Researcher: The target is a DUF6452 family protein from Flavicella, possibly a single domain of it: MKKIFLVFTTLLYLLTSCEDDDFCDDPTTPRLIIEFYDKEDPTTRKQVPIYAWADQKDSIYQLVLTDSILLPLNTQSTSTKYKLSTTNDVETLDLTYTTSDVFISEGCGYIAHFNDFGANLEPIIDPELESWIDRIEVNVTKIENETETHIKVYH

The starting minibinder is: QPRRLTREERRRERQILQRMKQDIQRELERLGGYPENPADQQKLIRMWEQYRRRLEDFLRRYQ

The two are predicted to dock like this:
Amino acid sequence: MKKIFLVFTTLLYLLTSCEDDDFCDDPTTPRLIIEFYDKEDPTTRKQVPIYAWADQKDSIYQLVLTDSILLPLNTQSTSTKYKLSTTNDVETLDLTYTTSDVFISEGCGYIAHFNDFGANLEPIIDPELESWIDRIEVNVTKIENETETHIKVYH
Amino acid sequence: QPRRLTREERRRERQILQRMKQDIQRELERLGGYPENPADQQKLIRMWEQYRRRLEDFLRRYQ
């Protein structure tokens, strides 16, 4: 009896240590990847103390020194606006796209992909306000994963 | 929604925004750069949130 109980207890422990096979490990809706580069040396990453927020939303980044950020896109709209700021000035990034729902599995459900992707900086309407971004490059026309940079920002 | 700013109001708001930026810049200079200390980080974040909210209102009402 003691040996059978010990073996049963060990098997039960091993079962509780295994991951559940119906757990979803598949991809999720991709976020926008922005990387920051030096305008004078465009192959060199350049950190920035970044603030980032969508209009009328809480900040996603608050004074974070980094050379890259991940920003969700609005799946319920054909556009998202993000404000990007350092300690000096704010610029608005306009993101435009269409969305498609992609079935992953019964367990994972659907995610969104973004097509016809475009991005532009809004013109600064007050001439007394300054720009901190030199230019942007949009590297993709679709956002389907987080495996490559979607936008490069030079500053 | 919010009414547009007059020319005089835009001038006043620019002056206020510029002072808020200068206050943030002075605090960074006093600290010797971007702080690792949580209390100093929170002070800068509070100063920046005040600036951000005022800047957003200004931009919304500019036209």

How does it sit?

Modeller: It has two helices joined by a loop, and no reliable placement on the target. All structures and outcomes here are unverified predictions from a structural model, rather than measurements.

Researcher: In which direction does E49->K push binding?

Modeller: Upward, by prediction. The binder now finds a pose, though K49, on helix 2, only grazes target Q62, which hardly explains the gain. This becomes the parent sequence, the best so far and the base for further substitutions.

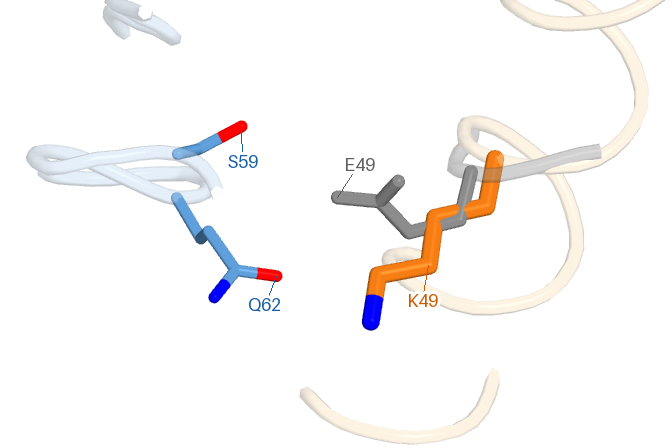
E49->K beside target S59 and Q62, with the old side chain gray, the new one orange and target residues blue. Here and below, any dashes link polar atoms that lie close in one sampled model; the description keeps to bonds found in a majority of the models.

Researcher: What's the likely effect of L44->Y with W48->E?

Modeller: Likely a large loss, with no dependable pose. On helix 2, L44 lay against target L63, and W48 against target Y51, W53, S85 and T87. Charged glutamate may suit that partly aromatic surface poorly, though either substitution could be responsible.

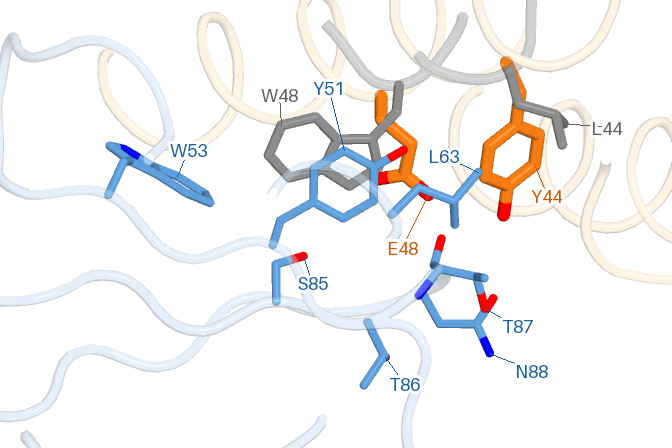
L44->Y and W48->E near target Y51, W53 and L63.

Researcher: Does the I24->Y, Q25->Y, E56->M variant lose affinity?

Modeller: Yes, predicted affinity falls, and placement becomes uncertain. On helix 1, I24 rested on target T87 and Q25 brushed target N88. On helix 2, E56 hydrogen-bonded to target W53, which methionine is poorly equipped to do.

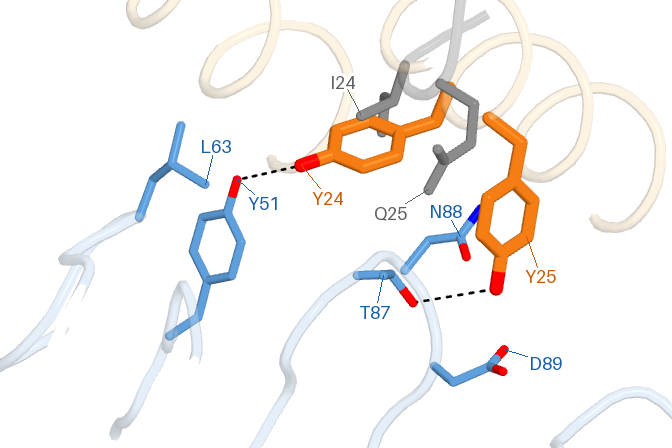
I24->Y and Q25->Y near target T87 and N88.

Researcher: Which way do Q18->R, Q22->R and W48->H push binding?

Modeller: Sharply upward, in the model. On helix 1, R18 forms a salt bridge with target E128 where glutamine had no stable contact; position 22 stays unengaged. H48 keeps a ring against target Y51 and W53, and trades a hydrogen bond to the target's T86 backbone for one to S85. Credit can't be divided, and all three enter the parent sequence.

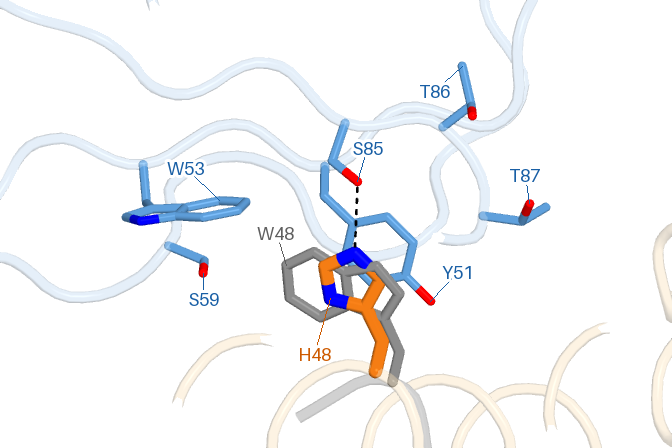
W48->H among target Y51, W53 and S85.

Researcher: What should we expect from L31->H?

Modeller: Likely a large loss. Neither side chain at this helix 1 position holds onto the target, yet the pose shifts and binder K21 leaves target N88. Perhaps leucine supports the binder's own fold.

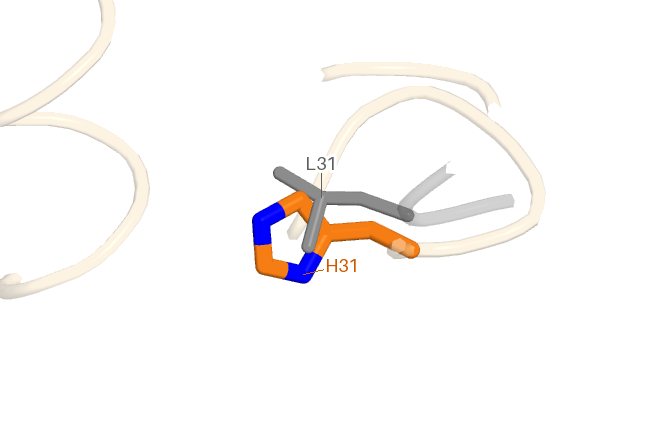
L31->H with the two binders overlaid and no target residue close enough to draw.

Researcher: Does R14->Y cost affinity?

Modeller: Yes, by prediction. Tyrosine still lies against target E128, but arginine's salt bridge from helix 1 to target D126 is gone. This acidic loop seems to prefer a positive partner.

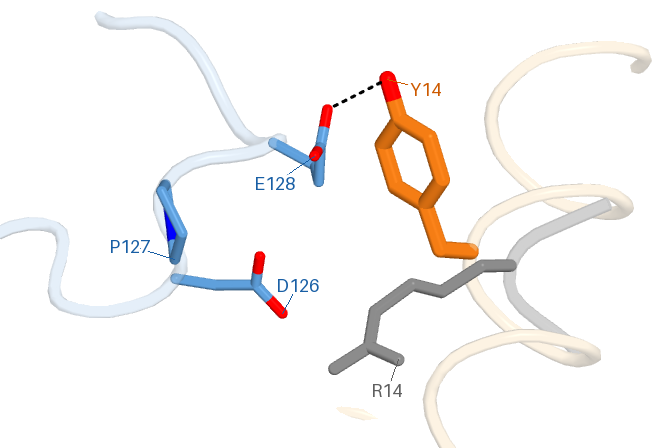
R14->Y beside target D126, P127 and E128.

Researcher: Where does H48->N take binding?

Modeller: Far downward, as modelled. Asparagine keeps contact with target Y51 but loses W53 and the S85 hydrogen bond, and the binder shifts. Polarity alone apparently can't replace the ring.

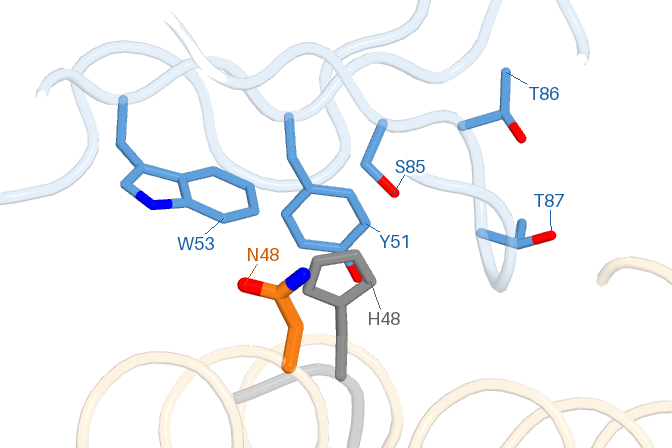
H48->N near target Y51, W53 and S85.

Researcher: What's the likely effect of I24->E, L44->A and E56->D?

Modeller: Likely a loss. E24 keeps target T87 but drops N88, small A44 scarcely reaches target L63, and D56 lacks the earlier hydrogen bond to target W53. Thinner packing may contribute, but no substitution is isolated.

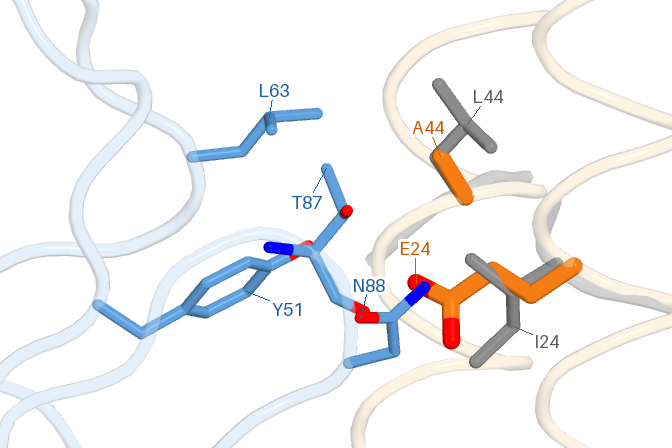
I24->E and L44->A near target L63, T87 and N88.

Researcher: Does the R14->Y, E56->I, Q63->L variant lose affinity?

Modeller: Yes, a great deal in the prediction. Y14 again gives up the bridge to target D126, and I56 touches target W53 without the hydrogen bond. The binder's last residue, 63, has no lasting contact either way.

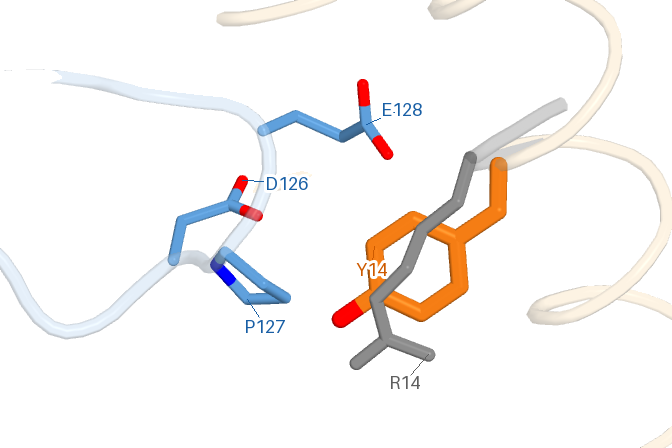
R14->Y alongside target D126, P127 and E128.

Researcher: In which direction do K49->E and E56->D push binding?

Modeller: Upward, by prediction. The restored E49 hydrogen-bonds to target Q62, where lysine had no stable contact in the parent sequence. The shorter D56 keeps the bond to target W53 and adds a salt bridge to target K83, although the target's like-charged D55 remains close. Both are carried forward. Each direction at position 49 has now featured in a gain, so context seems to matter.

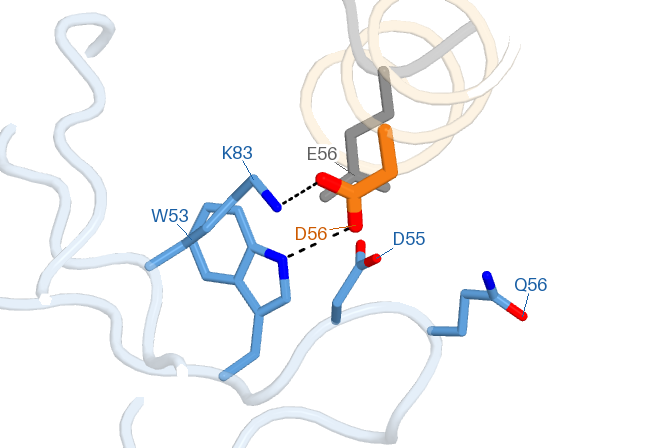
E56->D among target W53, D55 and K83.

Researcher: What do K21->Q and H48->L probably do?

Modeller: They likely cause a large loss, leaving no reliable pose. K21, on helix 1, bridged to target D89 and hydrogen-bonded to target N88 and the E128 backbone. Glutamine lacks its charge, and leucine can't make histidine's hydrogen bonds to target S85 and T87.

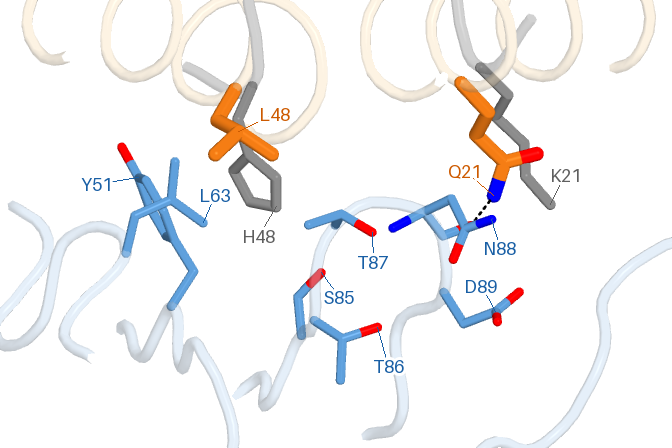
K21->Q and H48->L near target Y51, S85, N88 and D89.

Researcher: Is affinity lost with R53->Q and Y62->L?

Modeller: No, predicted affinity is about preserved. On helix 2, Q53 gives up a salt bridge to target D58, while position 62 only skims target D126 either way. A new bridge from binder R60 to target D55 may compensate. The parent sequence stays.

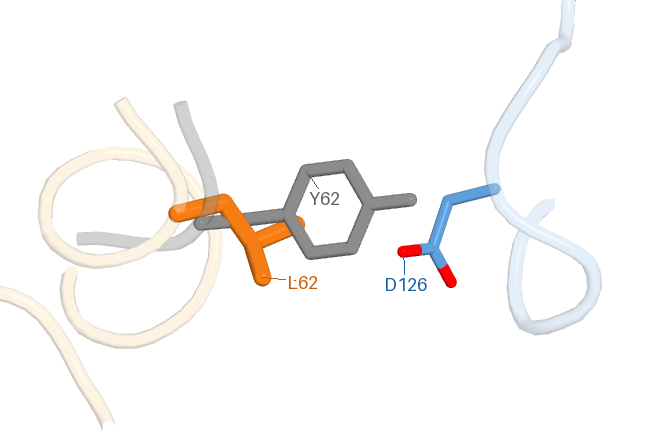
Y62->L beside target D126.

Researcher: Which way does L17->R move binding?

Modeller: Steeply downward, in the model. Leucine on helix 1 just brushed target E128; arginine reaches target V90 and L129 and bonds to the V90 backbone. But binder K21 and H48 lose their hydrogen bonds to the target's backbone, so the new contacts may come at the expense of better ones.

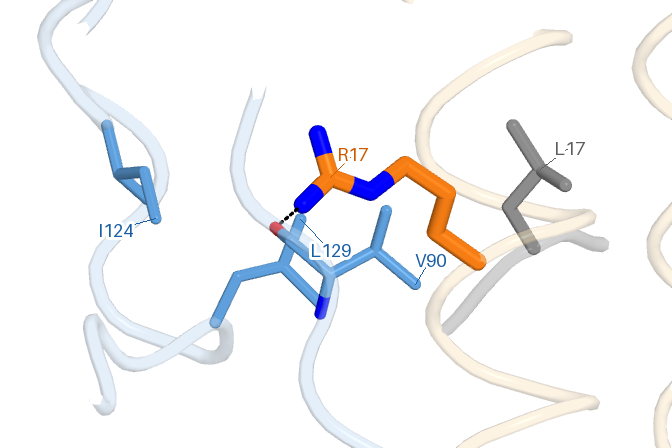
L17->R near target V90, I124 and L129, with the binders overlaid.

Researcher: What's the likely effect of D56->Q?

Modeller: Likely a loss. Neutral glutamine removes the repulsion from target D55, but also the bridge to target K83 and the bond to target W53. Those attractions appear to outweigh the repulsion.

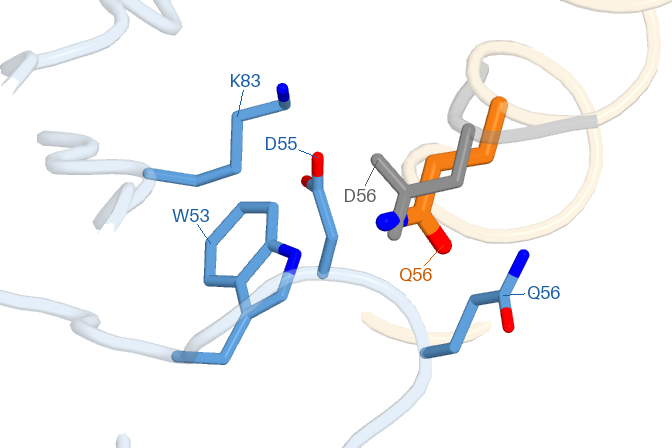
D56->Q near target W53, D55 and K83.

Researcher: Does the K21->D, I45->E, H48->L variant lose affinity?

Modeller: Yes, heavily by prediction, and no pose is dependable. D21 would put negative charge near target D89, and L48 again forfeits hydrogen bonds. E45 replaces a hydrophobic helix 2 contact with target Q62 and L63. Any of these could contribute.

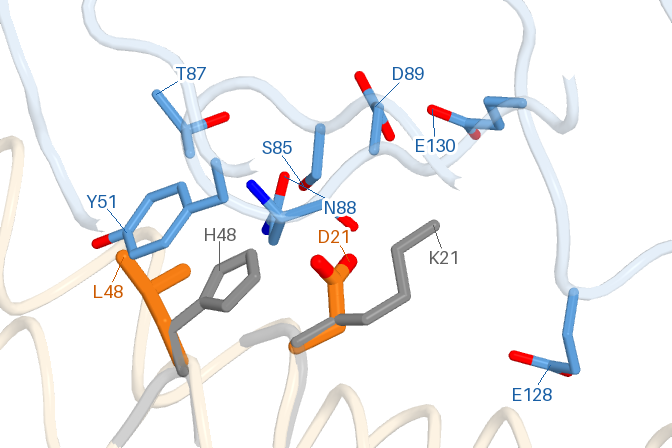
K21->D and H48->L overlaid on the parent sequence's pose, near target Y51, S85 and D89.

Researcher: In which direction does Y34->H push binding?

Modeller: Downward, as computed. From the binder's connecting loop, tyrosine rests on target P49 and L63, whereas histidine makes no lasting contact. That nonpolar patch probably suits the larger ring.

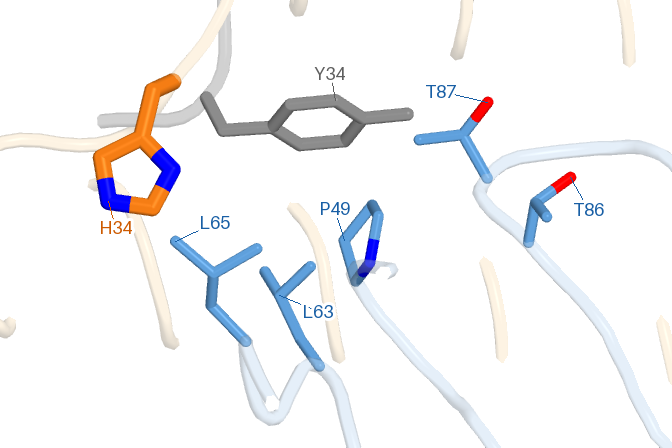
Y34->H near target P49 and L63.

Researcher: What's expected of R14->H, K21->Q and I45->W?

Modeller: Likely a large loss, with placement uncertain. The positive charges facing target D126 and D89 go together, and tryptophan may crowd target Q62 and L63. Their effects can't be separated.

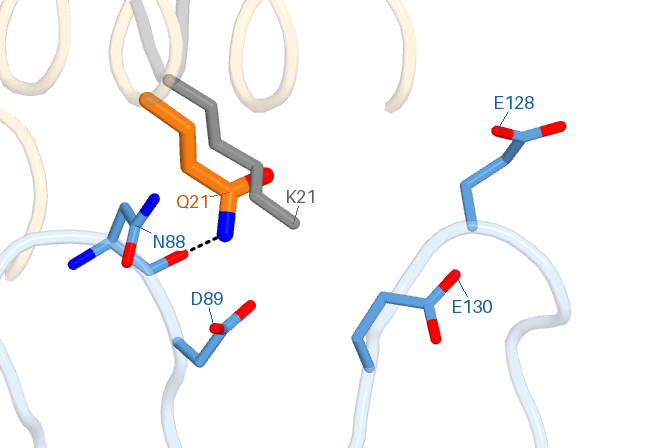
K21->Q near target N88, D89 and E128.

Researcher: Do K21->V, Q41->P and L55->A cost affinity?

Modeller: Yes, the predicted drop is large, and the pose shifts. V21 merely touches target T87, without lysine's polar links. On helix 2, P41 loses glutamine's contact with target L63, and A55 meets target W53 instead of the hydrophobic V90 and L129 that leucine covered.

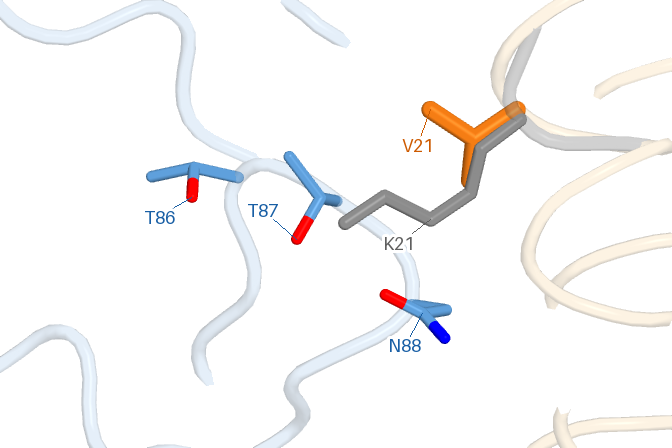
K21->V near target T86, T87 and N88, with the binders overlaid.

Researcher: Which design is best overall?

Modeller: The one with Q18->R, Q22->R, W48->H and E56->D, and position 49 back at glutamate. It has a confident modelled interface and is predicted to bind far better than the start.

Its sequence is: QPRRLTREERRRERQILRRMKRDIQRELERLGGYPENPADQQKLIRMHEQYRRRLDDFLRRYQ

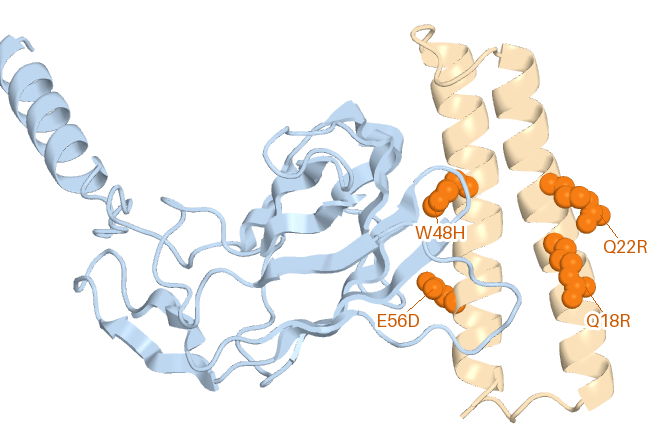
The final complex, with the target pale blue, the binder pale orange and side chains that differ from the start as orange spheres.

Researcher: What does this target want from a binder?

Modeller: The predictions favor positive side chains on helix 1: R14, R18 and K21, facing target D126, E128 and D89. On helix 2, they favor histidine at 48, a ring that meets target Y51 and W53 while hydrogen-bonding, and aspartate at 56, pairing with target K83. Binder Y34, L44 and I45 supply nonpolar surface around target L63, and L55 and L59 do so at target L129.

They disfavor removing those charges, shrinking the side chains at 34 or 48, and putting arginine at 17 or histidine at 31. The evidence is firmest for positions 14, 17, 31, 34, 48 and 56, each changed alone; the case for the rest comes from combined substitutions or modelled contacts.